Designing a nanobody against an MmcQ/YjbR family DNA-binding protein

Target, from a Chloroflexota bacterium: MTVEDAARLALALPEVNEGTRFGHRTWFVAGQGFAWERPLSKADVRRLGGEPPPEGPLLAVRVANLEEKEVLMMDPPHGFFDIEHFRGYPAVLVRLQLVDEDLLKMALVEAWHACAPPSLAAVAPPRPLRREG

Starting nanobody, numbered sequentially along the chain: EVQLVESGGGLVQPGGSLRLSCTASGMIFDDYVMGWYRQAPGNQRELAATISNNGVTSYADSVKGRFTISRDKNTVYLQMNSLKPEDTAVYYCHLLQILDLDSRADYWGQGTQVTVSS

In silico complex, binder last:
Amino acid sequence: MTVEDAARLALALPEVNEGTRFGHRTWFVAGQGFAWERPLSKADVRRLGGEPPPEGPLLAVRVANLEEKEVLMMDPPHGFFDIEHFRGYPAVLVRLQLVDEDLLKMALVEAWHACAPPSLAAVAPPRPLRREG
Amino acid sequence: EVQLVESGGGLVQPGGSLRLSCTASGMIFDDYVMGWYRQAPGNQRELAATISNNGVTSYADSVKGRFTISRDKNTVYLQMNSLKPEDTAVYYCHLLQILDLDSRADYWGQGTQVTVSS
């Protein structure tokens, strides 16, 4: 997937607009940025240790809370990872080259729900179901 | 500059309750997380509870069901019920702002002692 694919999928959600925050493309719901372009800084790369830095565009997405972030990061979907810069903050990174449209849409709908005000979330599309009943 | 003013600590018996408060003042952007960390002697500071600016909460497993975090404007509250001796710690108010690649701002209160007598 590309950044333009992420933009299309994000803008299809209710009451989403695109802007910038500190020079990065950011998608907002009710003034809250729920997804944004987030390349790694030199400090982030150093904190990865000896691993090669990820290639291609990176998207940050909000997650519902820190408990769900912990569960997600125990067995993350391919292309999802965390960085020290997000410690204590309910967000993760997505390698857009490694995800298909369904996975990216699921991540953006989850991120939208994490940031939408309760009144808007109550009348919007439901959160994607995990593979359970 | 952001300043955090805490109150509400003290000494209680096991099973008792305390309510902590923390008021943030200064330049606060719209996207922030406030919360409480705690540190017992000889241990690392650990997360207890957080609340985002839009009201989303998170809890450590050790306090879930007993502690409730809430927010009114720039003041956060931690209601601590069914307190146990293992909850004895210095509790620090924390405010986190994620700005961009190189801008992470972490602000800490002075800490307030909570002691649960055995």

All structures and binding outcomes described here are computed predictions, not measurements.

1. What do V56L and L99M do to the starting design, our first template (the best design so far)? V56 in CDR2 rests against target N65, and L99 in CDR3 grazes target F22. Result: Predicted binding is about the same, and the template stays. L56 lies against target A64 and A114, while M99 still only grazes F22. Binder T57 gains a backbone hydrogen bond to target N65 and binder S58 loses one to target L66, so the changes may offset each other.

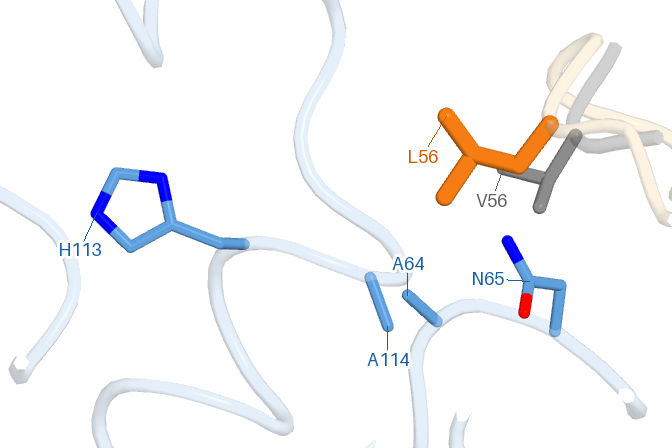
V56L near target A64, N65, H113 and A114, with the old side chain gray, the new one orange and target residues blue. Here and below, any dashes link polar atoms that lie close in one sampled model; only those that persist from model to model count as bonds in the text.

2. How does the template respond to S52G and D100P? S52 in CDR2 brushes target R62. D100 in CDR3 contacts target F22 and makes a backbone hydrogen bond to target H85. Result: The candidate is predicted to bind more weakly and is dropped. It has no reliable pose. Glycine may loosen CDR2, and proline, which lacks a backbone NH, may disturb the bond to H85.

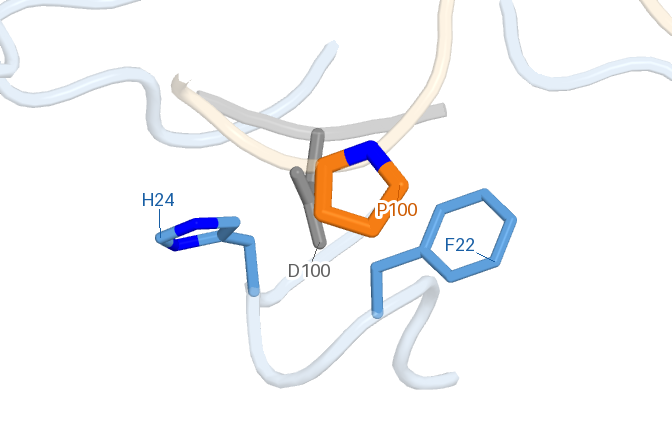
D100P with target F22 and H24.

3. What happens with S52F, N53D and L99I together? S52 and L99 lightly touch target R62 and F22, respectively, and N53 in CDR2 hydrogen-bonds to target Q32. Result: The combination is computed to be strongly unfavorable, so the template stands. With no dependable structure of the complex, contacts cannot explain the loss, and no single mutation can be blamed.

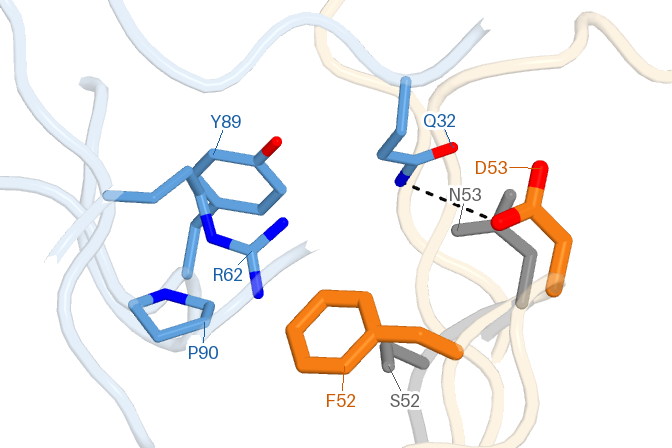
S52F and N53D with target Q32, R62, Y89 and P90.

4. What is the effect of D31Y and Y59P? D31 in CDR1 forms salt bridges with target R21 and R62 and hydrogen-bonds to target Y89. The backbone of Y59 in CDR2 bonds to target E67. Result: The pair is predicted to weaken binding greatly and is discarded. The pose is uncertain, but tyrosine cannot supply the charge that paired with the arginines, and proline may distort the strand around position 59.

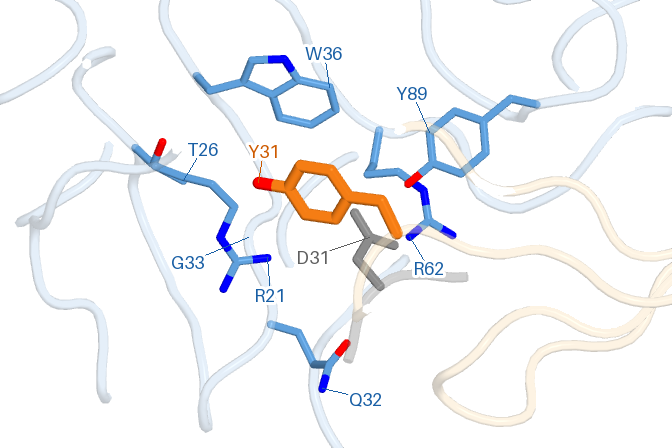
D31Y among target R21, Q32, R62 and Y89.

5. How do D30S, S58P and L101M fare? D30 in CDR1 grazes target Q32, and S58 in CDR2 hydrogen-bonds to the backbone of target L66. L101 in CDR3 sits against target H24, R38 and P39, with a backbone bond to R38. Result: These mutations are predicted to diminish binding and are not kept. No clear binding mode emerges. Proline removes the hydroxyl at 58, one possible cause among the three changes.

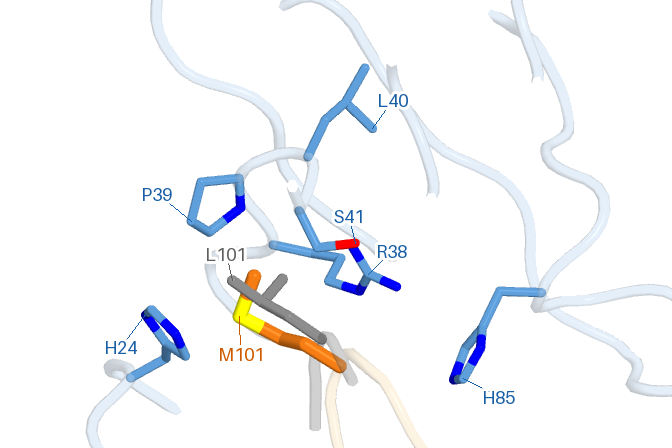
L101M near target H24, R38, P39 and S41.

6. What follows from S58P, L96I and L99S? S58 bonds to the backbone of target L66, L96 in CDR3 lies against target G88 and Y89, and L99 skims target F22. Result: Much weaker binding is predicted, and the template is unchanged. The candidate cannot be placed with confidence. S58P is shared with candidate 5, which makes it a suspect, though reshaping 96 or making 99 polar could also matter.

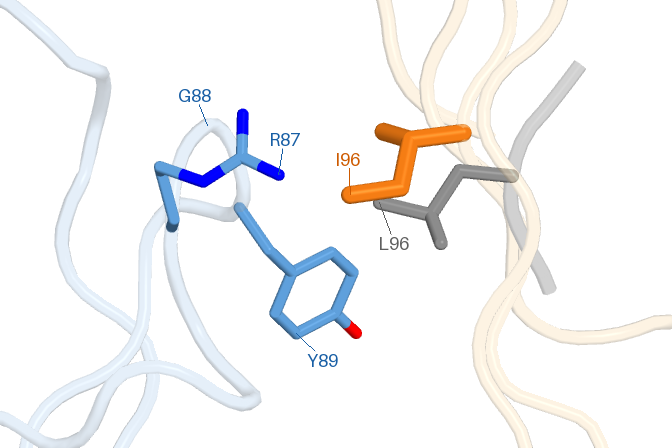
L96I with target R87, G88 and Y89.

7. What do I98V and R104S do in CDR3? I98 contacts the rings of target H85 and Y89. R104 rests on H85 and hydrogen-bonds to the backbone of target H85 and R87, although its positive charge lies near that of R87. Result: The pair is computed to be highly unfavorable and is set aside. No trustworthy pose is found. Both side chains become shorter, probably giving up packing and hydrogen bonds that outweigh any relief from charge repulsion.

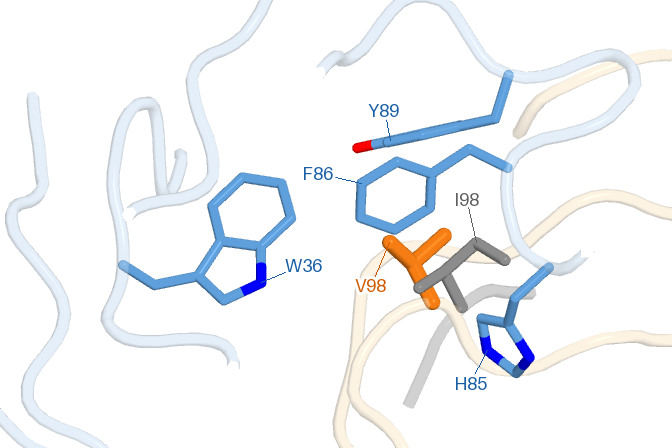
I98V with target W36, H85, F86 and Y89.

8. How do Y59F and D102S compare with the template? Y59 bonds to target E67 through its backbone, and D102 in CDR3 brushes target S41 and H85. Result: Predicted binding is essentially unchanged, and neither mutation is adopted. F59 keeps the backbone bond, while S102 has no lasting target contact. The tyrosine hydroxyl and this aspartate both appear dispensable.

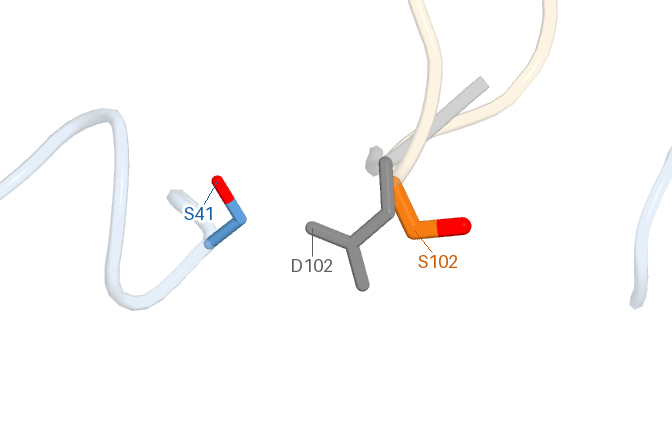
D102S beside target S41.

9. What comes of combining S58Y with R104S? S58 bonds to the backbone of target L66, and R104 to that of target H85 and R87. Result: This candidate is predicted to bind far more weakly and is dropped. Its placement is unresolved. A second large loss involving R104S suggests that the arginine matters, although the bulk of tyrosine at 58 could contribute.

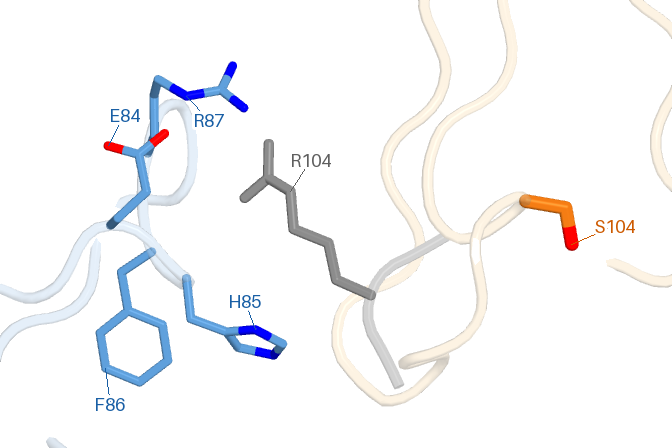
R104S, overlaid on the template's pose, with target E84, H85, F86 and R87.

10. What happens when S52F is paired with L101P? S52 just reaches target R62. L101 contacts target H24, R38 and P39, with a backbone bond to R38. Result: The pair is predicted to strengthen binding, and the candidate becomes the template. F52 lies against target P90, while P101 meets target F22 and R38 and makes a backbone bond to target S41. Binder I98 gains a backbone bond to target H85 and contact with F86, although binder K64 loses its salt bridge to target E67. Added nonpolar contact and a stiffer CDR3 may both help. Candidate 3 also carried S52F, so context evidently matters.

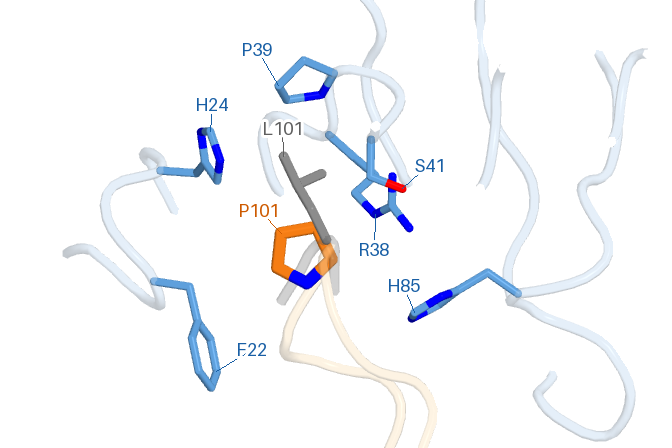
L101P among target F22, H24, R38, P39, S41 and H85.

11. How does this template take D31F and R104N? D31 forms a salt bridge with target R21 and bonds to target Y89. R104 lies along target H85 and R87, bonding to their backbone. Result: The mutations are predicted to diminish binding sharply and are rejected. The complex cannot be modelled reliably. As in earlier changes at these positions, a likely cost is losing the charge at 31 or the long reach at 104.

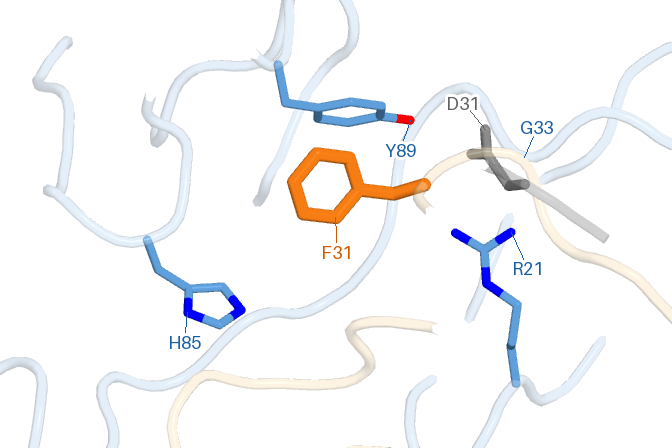
D31F with target R21, G33, H85 and Y89.

12. What is the outcome of L99W and D100S? L99 now lies against target R21 and F22. D100 contacts F22 and makes a backbone bond to target H85. Result: The pair is computed to be unfavorable, and the template stays. S100 preserves the aspartate's contacts, whereas W99 keeps F22 but loses R21. Tryptophan may be too bulky here, though its effect is not isolated.

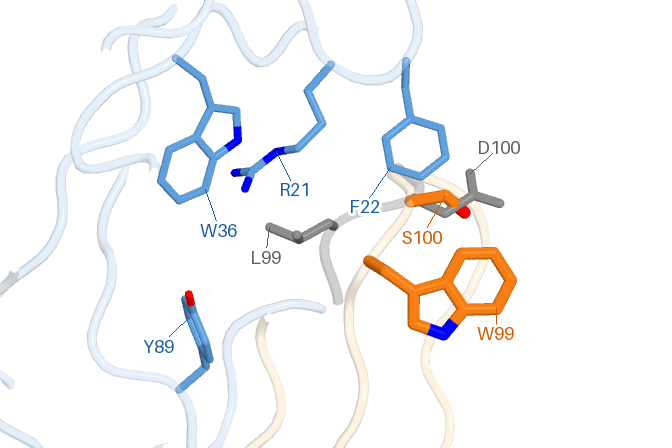
L99W and D100S with target R21, F22, W36 and Y89.

13. What do F29S and N53D change? F29 in CDR1 rests against target F22, and N53 hydrogen-bonds to target Q32. Result: Binding is predicted to stay about level, so the template is retained. D53 forms a salt bridge with target R62 and bonds to target Y89 and, through the backbone, Q32. S29 has no steady contact, and hydrogen bonds from binder D31, S58 and Y59 disappear. These losses may cancel the value of the new charge pair.

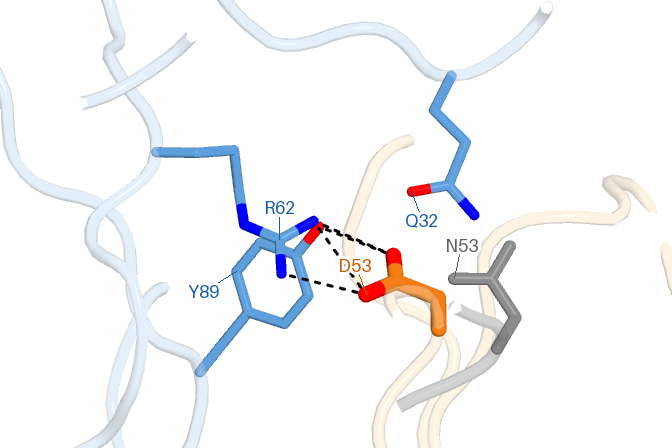
N53D with target Q32, R62 and Y89.

14. How do V56S and P101F affect the interface? V56 skims target A64, N65 and A114. P101 contacts target F22 and R38, with a backbone bond to target S41. Result: A large weakening of binding is predicted, and the candidate is discarded. S56 gains a hydrogen bond to N65. F101 meets target H24, R38 and S41 but leaves F22, and binder I98 loses its backbone bond to target H85. Replacing proline with a bulky aromatic may undo a useful CDR3 shape.

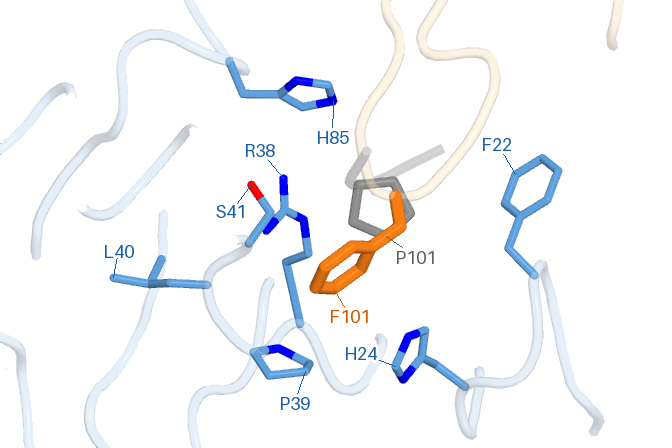
P101F among target F22, H24, R38, S41 and H85.

15. What results from I28D, N53D and D100N? I28 in CDR1 has no steady target contact, and N53 bonds to target Q32. D100 touches target F22 and makes a backbone bond to target H85. Result: The trio is predicted to boost binding and gives the new template. D53 keeps Q32 and adds a salt bridge to target R62 and a hydrogen bond to target Y89. N100 retains the aspartate's contacts, and D28 stays clear of the target. Unlike in candidate 13, binder F29 is present, and it now also reaches target R21. The new charge pair plausibly helps, but the credit cannot be divided.

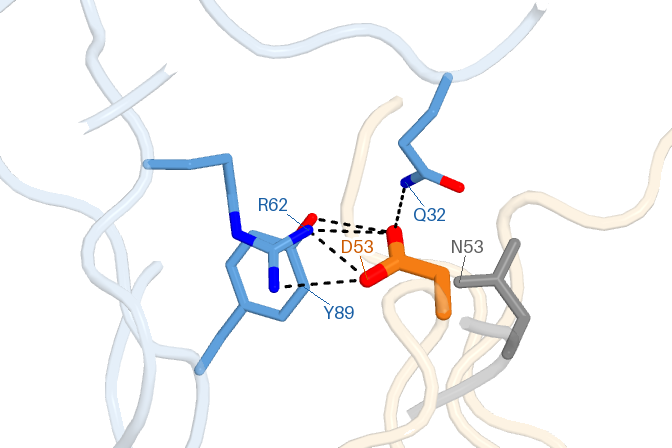
N53D with target Q32, R62 and Y89.

16. What do L99I and A105T do in CDR3? L99 now contacts target R21, W36 and Y89, while A105 has no lasting target contact. Result: The candidate is predicted to bind more tightly and takes over as the template. I99 nestles against target R21, F22 and W36, trading Y89 for F22. Its branched shape may suit this patch, though T105, which makes no steady contact, could act indirectly. The template now holds all three mutations of candidate 3, so their effect seems to depend on the surrounding sequence.

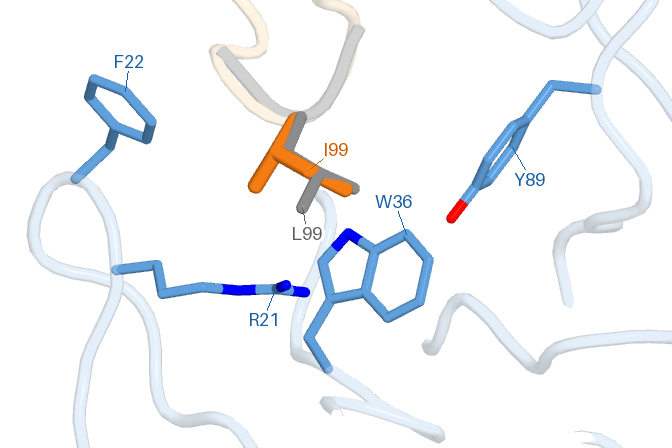
L99I with target R21, F22, W36 and Y89.

17. What is the effect of Y32S and V56S? Binder Y32 in CDR1 makes no steady target contact, and V56 grazes target A64 and N65. Result: The pair is predicted to weaken binding and is not carried forward. The serines leave those contacts much as they were, but binder F29 loses target R21 and F22. Y32 may support CDR1 from within, although V56S also appeared in unfavorable candidate 14.

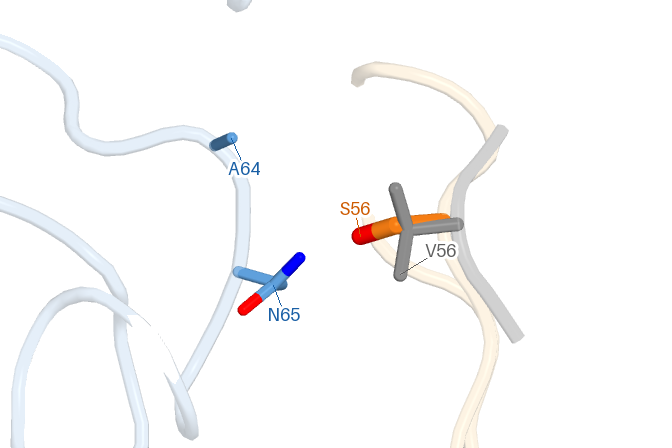
V56S beside target A64 and N65.

18. How do I98P, N100Y and S103N fare in CDR3? I98 contacts target H85, F86 and Y89, and N100 touches target F22. Both make backbone bonds to H85, which S103 only brushes. Result: The set is computed to be very unfavorable, and the template stands. No convincing pose is obtained. Proline at 98 may disrupt backbone bonding, and tyrosine at 100 may crowd the loop.

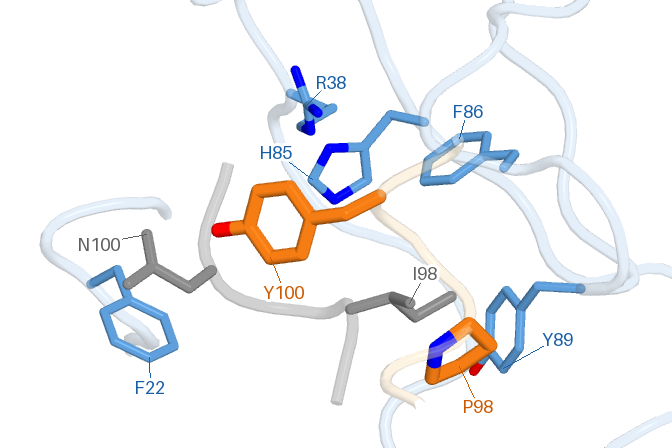
I98P and N100Y, overlaid on the template's pose, with target F22, R38, H85, F86 and Y89.

The best design is candidate 16, carrying I28D, S52F, N53D, L99I, D100N, L101P and A105T. It has a confidently modelled interface and is predicted to bind far more tightly than the starting nanobody.

Final sequence: EVQLVESGGGLVQPGGSLRLSCTASGMDFDDYVMGWYRQAPGNQRELAATIFDNGVTSYADSVKGRFTISRDKNTVYLQMNSLKPEDTAVYYCHLLQIINPDSRTDYWGQGTQVTVSS

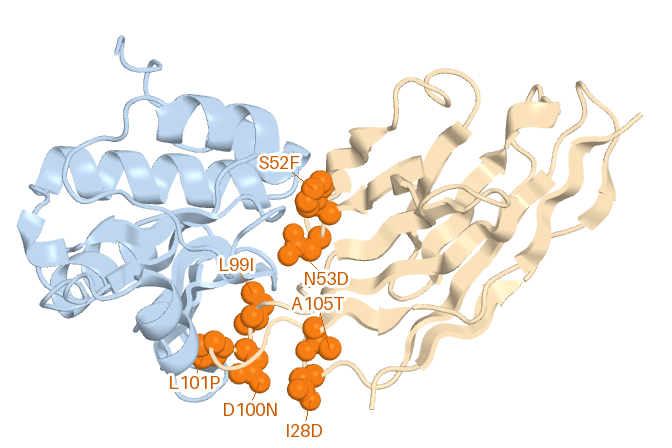
The final complex, with the target pale blue, the binder pale orange and side chains that differ from the start as orange spheres.

What does this target want from a binder? The predictions favor a CDR3 that combines close packing with backbone hydrogen bonds. Branched, nonpolar I98 and I99 cover target H85, F86 and Y89, and R21, F22 and W36, respectively. A compact polar residue at 100 bonds through its backbone to target H85, P101 fits against target F22 and R38, and the long R104 reaches the backbone of target H85 and R87.

In CDR1 and CDR2, the predictions favor acidic residues at 31 and 53, facing target R21 and R62. They also favor aromatic rings at 29, against target R21 and F22, and at 52, against target L66 and P90. Binder V33 adds contact with target Y89, and N54 bonds to the backbone of target A64 and A114.

The predictions argue against aromatics at 31, bulky rings at 99 to 101, shortening R104, serine at 32 or 56, and proline at 58, 59, 98 or 100. Every mutation was tested alongside others, so these preferences are inferences from combinations.